# Fitting an antibody to a bacterial helix-turn-helix domain protein

The site on this target, a bacterial helix-turn-helix domain protein, posed a mixed chemical problem. Its helices and loops placed glutamates and glutamines beside leucines and a phenylalanine. Covering such a surface buries nonpolar atoms, but it also strips water from polar groups, which then need new partners.

Target sequence: MAKAPENFAETVKEVRQQLGLSQEELAHELGVSFSTINRWENSKTVPFKLARRQFEAFCVRMKEQGKLKHD

Starting antibody Fv: VH: QVQLVQSGAEVKKPGASVKVSCKASGYTFTSYNIHWVRQAPGQGLEWVGWIRPEYGSTFYAQKFRGRVTMTRDTSISTAYMELSRLRSDDTAVYYCARDVKDDRGIAFGYWGRGTLVTVSS VL: QAVLTQPPSVSGAPGQRVTISCTGSSSINLEKSRVHWYQQLPGTAPKLLIYGNNKRPSGVPDRFSGSKSGTSASLAITGLQAEDEADYYCQSFEVSVLARVFGGGTQLTVL

The predicted pose of the binder on its target:
Amino acid sequence: MAKAPENFAETVKEVRQQLGLSQEELAHELGVSFSTINRWENSKTVPFKLARRQFEAFCVRMKEQGKLKHD
Amino acid sequence: QVQLVQSGAEVKKPGASVKVSCKASGYTFTSYNIHWVRQAPGQGLEWVGWIRPEYGSTFYAQKFRGRVTMTRDTSISTAYMELSRLRSDDTAVYYCARDVKDDRGIAFGYWGRGTLVTVSS
Amino acid sequence: QAVLTQPPSVSGAPGQRVTISCTGSSSINLEKSRVHWYQQLPGTAPKLLIYGNNKRPSGVPDRFSGSKSGTSASLAITGLQAEDEADYYCQSFEVSVLARVFGGGTQLTVL
């Protein structure tokens, strides 16, 4: 099982890269803007509570489908 | 300056395996995924999958899962695709390709010249 | 059946404008996916012609252009020239299976 990244920006980038997605493709999956993903990955903003939960739910779905490794 | 140099043509019998190489130069090899795309004679392009050279992680199109293995050797900036249990309909030109740097989509900006794999009895 | 559908062939006379369509099936959300186009001259590797729906890489003439509306994308070639005779492929991303996917290709004949 993979070690969890220590911060959100690193986690978002690693999840996106494990899935082979562009930032815009991930943004579309989460229902947020491209700019939001870009700012998250560059550590310029932290997500609102709702956005964080949407990302976490997405990760759970991808793990259940075997597309993302458990951490 | 980006170049992807592929290994030479192969002739194989059904049931064998083939391993095609793709040597990259002109960029930082570990910074971009390598995609594999094949084209049967007179047919269209078919995406096979990708490898992330930094960690060696891969993703294969469903059609090829269980028969394709993608690897790399970062010390010589080379990606490999191995296809096993070959059938006559695996006869195709196999391309490696690298994306352009664009956070909005994955487009294949750089291509190898292709490797013809012929599977015949 | 095909995730991306292109006409099998199109033709035009030198100097004319031709368009090539690329239409997404229900299995791909082409409205939200970027479309890229490749030119493949006979006996050669594909060459990136248009990316991100409408962007031209360096060295691609401005008579090639791309657009996308709804579930359909279009490649337009104006001032058609003999060297444009080639196969053209669209390519996009099918999120449901996390796969890159090509259209079936369009053979352009210059009359």

Residues are numbered sequentially along each chain. All structures were predicted, and all binding changes were computed from them rather than measured. Each mutant was compared with the reference, meaning the best design up to that point.

## 1. Tryptophan in place of light-chain Leu98

Leu98, in CDR-L3, rested against target Lys67. Tryptophan was predicted to stabilize the complex, and this mutant became the reference. The indole touched target Leu19, Leu21, Glu29, Met62 and Lys67 and hydrogen-bonded to Glu29. It probably filled a largely nonpolar hollow that leucine could not span.

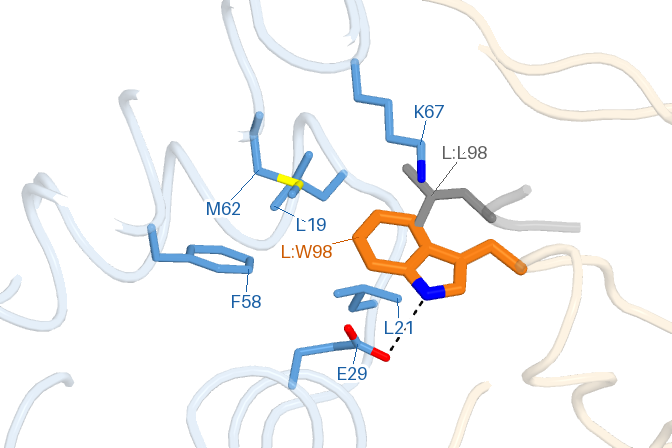
Tryptophan (orange) in place of light-chain Leu98 (gray), with target Leu19, Leu21, Glu29, Phe58, Met62 and Lys67 (blue). In every panel, a dashed line is a polar contact in that particular model; the description keeps to bonds found in a majority of the models.

## 2. Glutamate in place of light-chain Trp98

Trp98 lay among target Leu19, Leu21, Glu29, Met62 and Lys67. With glutamate, computed binding went down sharply. The complex could not be modelled reliably, but a carboxylate would plausibly suit neither the leucines nor the like-charged Glu29.

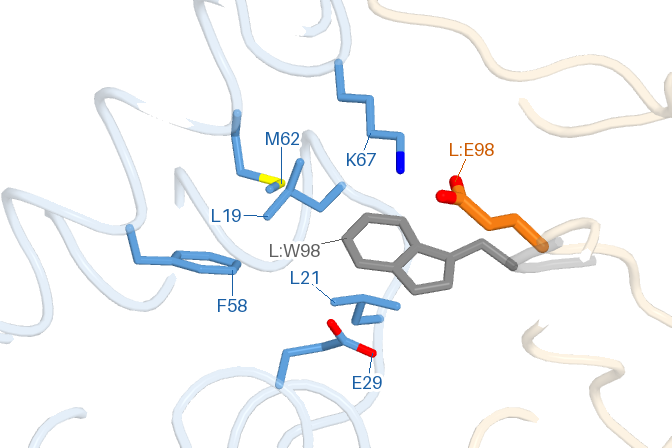
Glutamate in place of light-chain Trp98, overlaid on the reference pose near target Leu19, Leu21 and Glu29.

## 3. Glycine in place of light-chain Arg100

Arg100, in CDR-L3, formed a salt bridge with target Glu25 and a hydrogen bond to the backbone of target Gly20. The swap brought a large predicted loss. No dependable binding geometry emerged. Glycine has no side chain to make either bond, and it may also have loosened the loop.

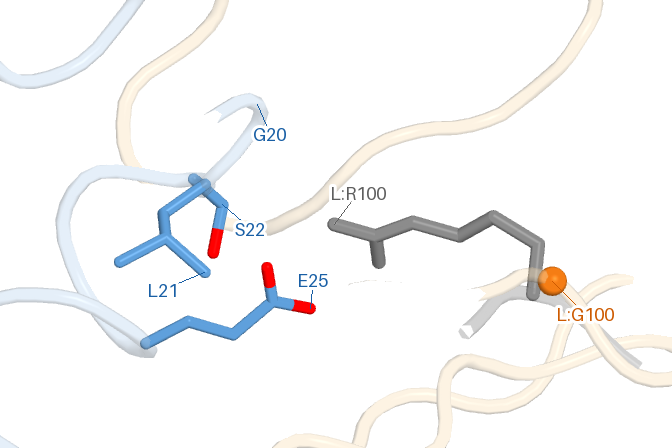
Glycine in place of light-chain Arg100, overlaid on the reference pose near target Gly20 and Glu25.

## 4. Isoleucine in place of light-chain Phe93

Phe93, also in CDR-L3, pressed against target Leu21 and Glu25. Isoleucine was computed to be highly unfavorable, and the antibody's placement became uncertain. Although hydrophobic, a short branched side chain probably could not reproduce the ring's reach and flat face.

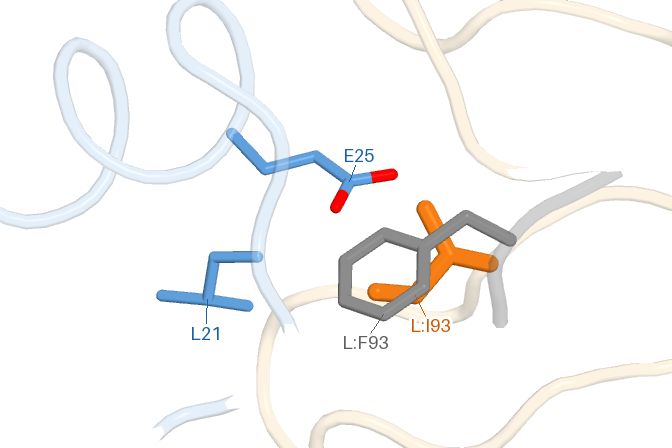
Isoleucine in place of light-chain Phe93, with target Leu21 and Glu25.

## 5. Serine in place of light-chain Trp98

The indole covered the patch around target Leu19, Leu21 and Met62. Serine was predicted to destabilize the complex severely. There was no trustworthy structure to inspect, but a small polar residue would presumably leave that patch bare.

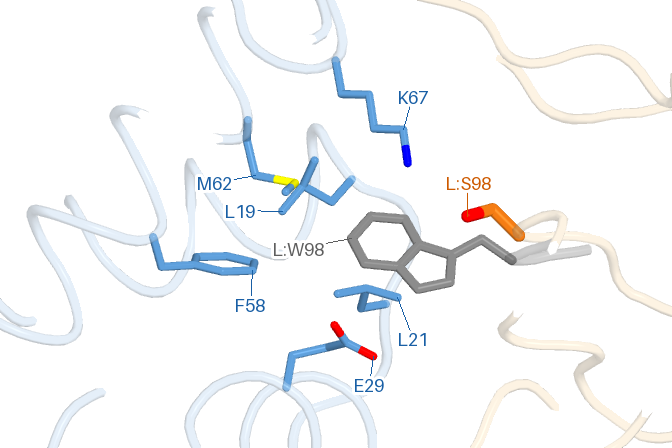
Serine in place of light-chain Trp98, with target Leu19, Leu21 and Met62.

## 6. Aspartate in place of heavy-chain Ser57

Ser57, in CDR-H2, only grazed target Gln18. Computed binding went up with aspartate, and the swap was carried forward. Asp57 merely brushed target Gln17 and Gln18. Elsewhere, light-chain Lys32 gained a backbone hydrogen bond to target His28, while heavy-chain Tyr55 and Ile106 lost their packing against target Glu14 and Ser22, respectively. These contacts did not clearly explain the result.

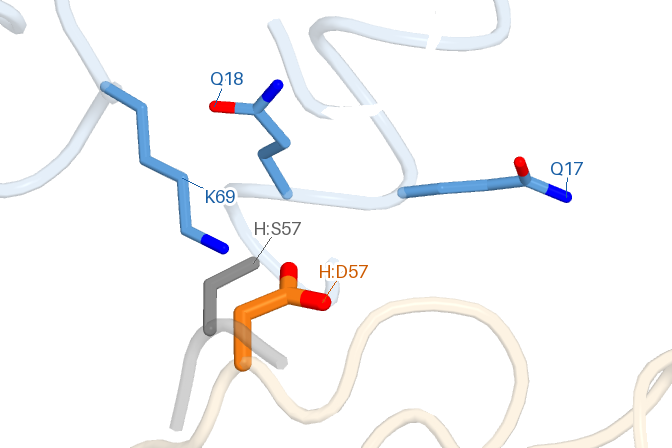
Aspartate in place of heavy-chain Ser57, with target Gln17, Gln18 and Lys69.

## 7. Glutamine in place of light-chain Arg34

Arg34, in CDR-L1, made a salt bridge with target Glu24. Glutamine was predicted to be very damaging. It touched and hydrogen-bonded to Glu24, but a neutral amide was apparently a poor substitute for a charge pair. Heavy-chain Arg52 and Arg104 also lost contacts, and a new salt bridge from heavy-chain Asp102 to target Arg16 did not compensate.

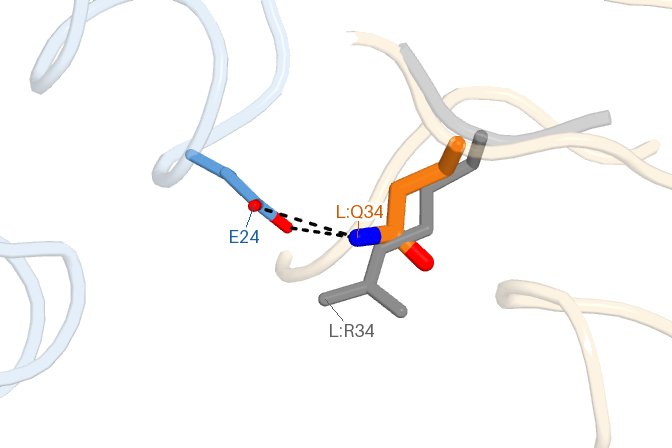
Glutamine in place of light-chain Arg34, with target Glu24.

## 8. Serine in place of heavy-chain Arg52

Arg52, in CDR-H2, formed a salt bridge with target Glu14 and lay against target Gln17, hydrogen-bonding to it. The result was a predicted loss. Serine kept a hydrogen bond to Gln17, and heavy-chain Thr30 and Asn33 added others. The missing salt bridge and reduced packing were the likely costs.

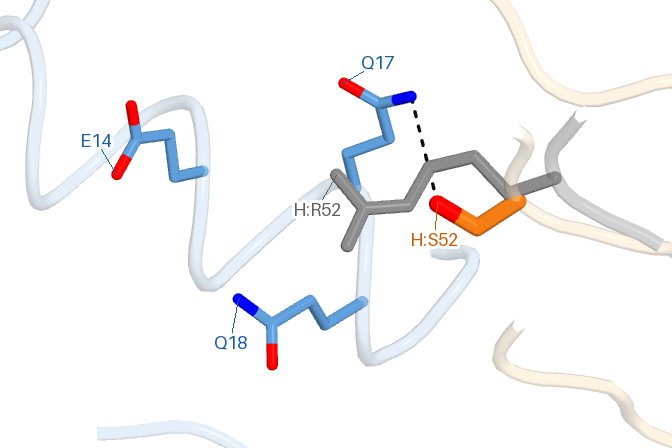
Serine in place of heavy-chain Arg52, with target Glu14, Gln17 and Gln18.

## 9. Lysine in place of light-chain Trp98

Trp98 still contacted target Leu19, Leu21, Glu29, Met62 and Lys67. Lysine sent computed binding far down and left the binding mode unresolved. Although it could in principle pair with Glu29, its slim, charged side chain probably lacked the broad nonpolar surface needed here.

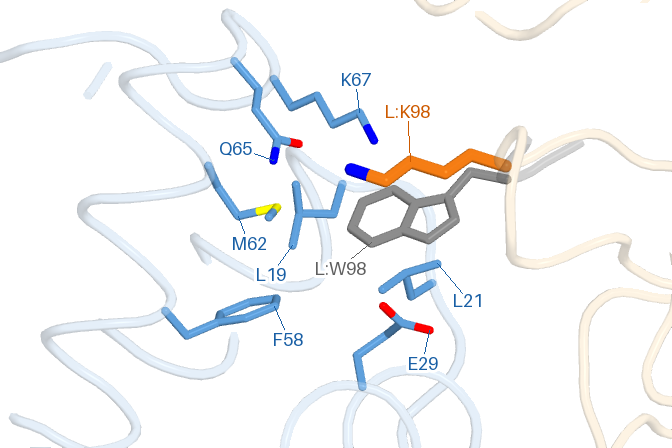
Lysine in place of light-chain Trp98, overlaid on the reference pose near target Leu21, Glu29, Met62 and Lys67.

## 10. Tryptophan in place of heavy-chain Tyr55

Tyr55, in CDR-H2, touched target Ala2. Tryptophan was predicted to be tolerated, with no clear change, so the reference kept tyrosine. The larger ring reached target Met1, Ala2 and Lys3. Chain ends are often mobile, which may explain why the extra contact counted for little.

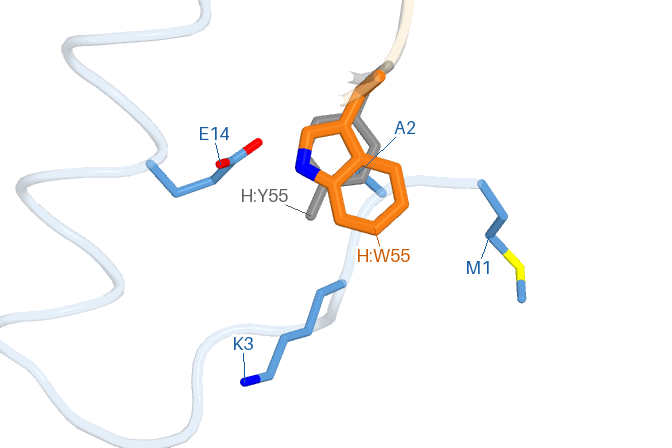
Tryptophan in place of heavy-chain Tyr55, with target Met1, Ala2, Lys3 and Glu14.

## 11. Asparagine in place of heavy-chain Arg104

Arg104, in CDR-H3, lay across target Glu24 and Phe34, with a salt bridge to Glu24 and a backbone hydrogen bond to target Ser22. The swap was computed to be strongly unfavorable. Asparagine scarcely reached Glu24, and heavy-chain Asp103 lost its hold on target Gln23. Both length and positive charge probably mattered.

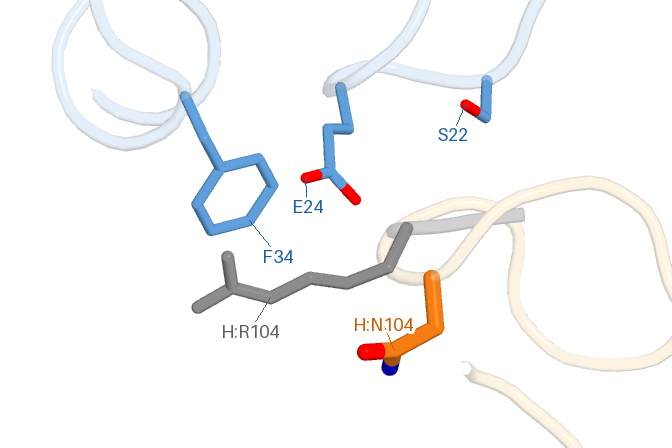
Asparagine in place of heavy-chain Arg104, with target Ser22, Glu24 and Phe34.

## 12. Lysine in place of light-chain Phe93

The phenyl ring sat against target Leu21 and Glu25. Lysine produced a steep predicted loss, with no credible docked arrangement. Any attraction to Glu25 seemingly could not replace the ring's packing.

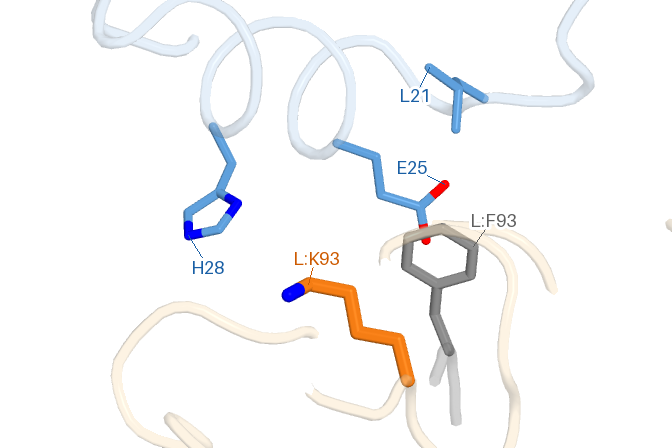
Lysine in place of light-chain Phe93, with target Leu21, Glu25 and His28.

## 13. Leucine in place of heavy-chain Asp103

Asp103, in CDR-H3, made backbone-to-backbone hydrogen bonds with target Gln23 and Glu24 and touched Gln23 and Phe34. Leucine was predicted to be advantageous and joined the reference. It kept the same contacts, while heavy-chain Ile106 met target Ser22 and light-chain Trp98 hydrogen-bonded to the backbone of target Leu19. Removing a negative charge beside an acidic surface may have supplied the benefit.

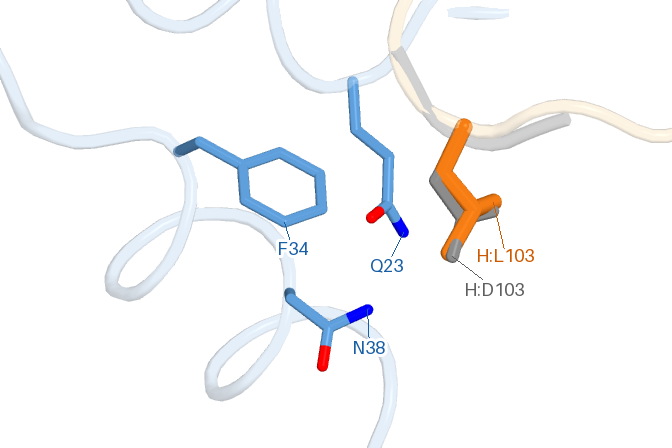
Leucine in place of heavy-chain Asp103, with target Gln23, Phe34 and Asn38.

## 14. Glutamine in place of heavy-chain Leu103

Leu103 held those backbone bonds and leaned on target Gln23 and Phe34. Computed binding stayed about level with glutamine, and leucine was retained. The contacts were unchanged too. Since polar and nonpolar neutral residues fared alike, the preceding gain probably owed more to losing aspartate's charge than to added hydrophobicity.

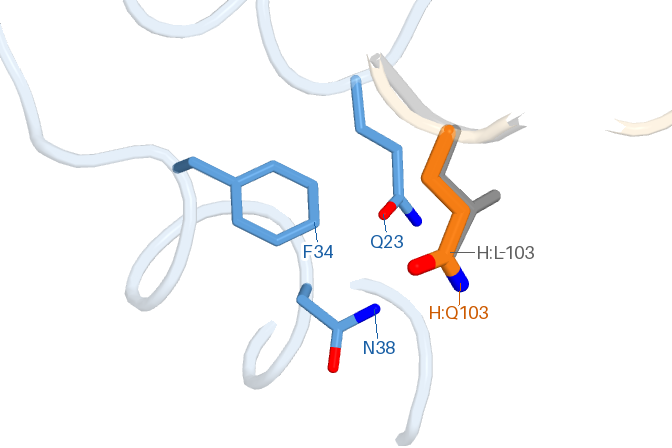
Glutamine in place of heavy-chain Leu103, with target Gln23, Phe34 and Asn38.

## 15. Arginine in place of light-chain Phe93

Phe93 spanned target Leu21 and Glu25. Arginine was predicted to destabilize the complex. It formed salt bridges with target Glu25 and Glu29 but gave up Leu21, and light-chain Trp98 lost its hydrogen bond to target Leu19. The flat, charged guanidinium group may have stood in for the ring only partly.

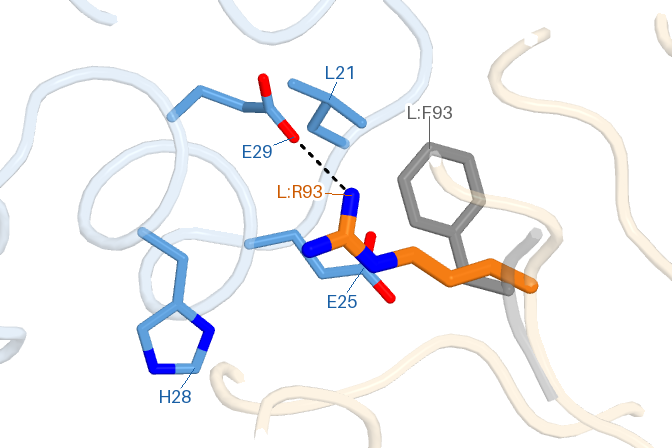
Arginine in place of light-chain Phe93, with target Leu21, Glu25, His28 and Glu29.

## 16. Leucine in place of light-chain Phe93

The ring's partners were again target Leu21 and Glu25. Computed binding went down markedly with leucine, and no reliable pose was found. As with isoleucine, hydrophobicity without aromatic size and shape appeared insufficient.

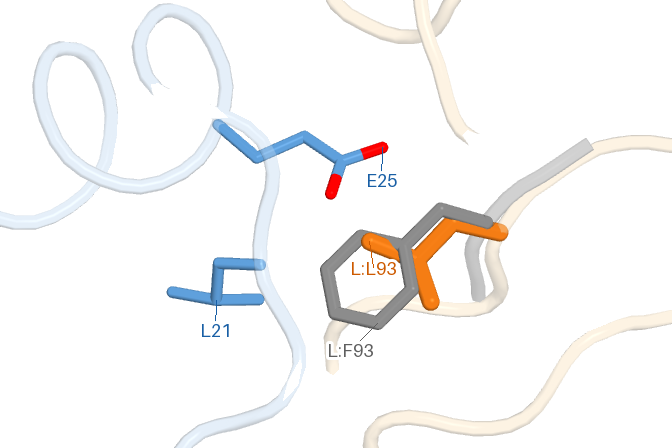
Leucine in place of light-chain Phe93, overlaid on the reference pose near target Leu21 and Glu25.

## The best design and what the target wanted

Mutant 13 was the best overall, combining light-chain Trp98 with heavy-chain Asp57 and Leu103. It showed a large predicted gain over the start, and its interface was modelled with confidence.

Final sequence: VH: QVQLVQSGAEVKKPGASVKVSCKASGYTFTSYNIHWVRQAPGQGLEWVGWIRPEYGDTFYAQKFRGRVTMTRDTSISTAYMELSRLRSDDTAVYYCARDVKDLRGIAFGYWGRGTLVTVSS VL: QAVLTQPPSVSGAPGQRVTISCTGSSSINLEKSRVHWYQQLPGTAPKLLIYGNNKRPSGVPDRFSGSKSGTSASLAITGLQAEDEADYYCQSFEVSVWARVFGGGTQLTVL

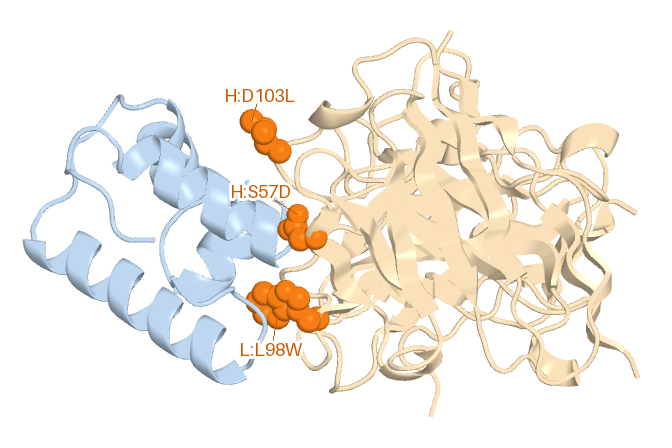
The whole final complex, with the target pale blue, the antibody pale orange and side chains differing from the start as orange spheres.

The predictions favored aromatic rings over the target's nonpolar patch: tryptophan at light-chain 98 and phenylalanine at light-chain 93, both touching target Leu21. They also favored arginines facing the target's glutamates, with heavy-chain Arg52 at Glu14, light-chain Arg34 and heavy-chain Arg104 at Glu24, and light-chain Arg100 at Glu25.

Heavy-chain 103, which bonded through its backbone, did best with a neutral side chain. At the rim, heavy-chain 55 accepted either ring tried, and heavy-chain 57 preferred aspartate to serine for unclear reasons. The predictions argued against trading the arginines for shorter neutral residues, or the two light-chain rings for aliphatic, small polar or charged ones, even when new salt bridges were on offer.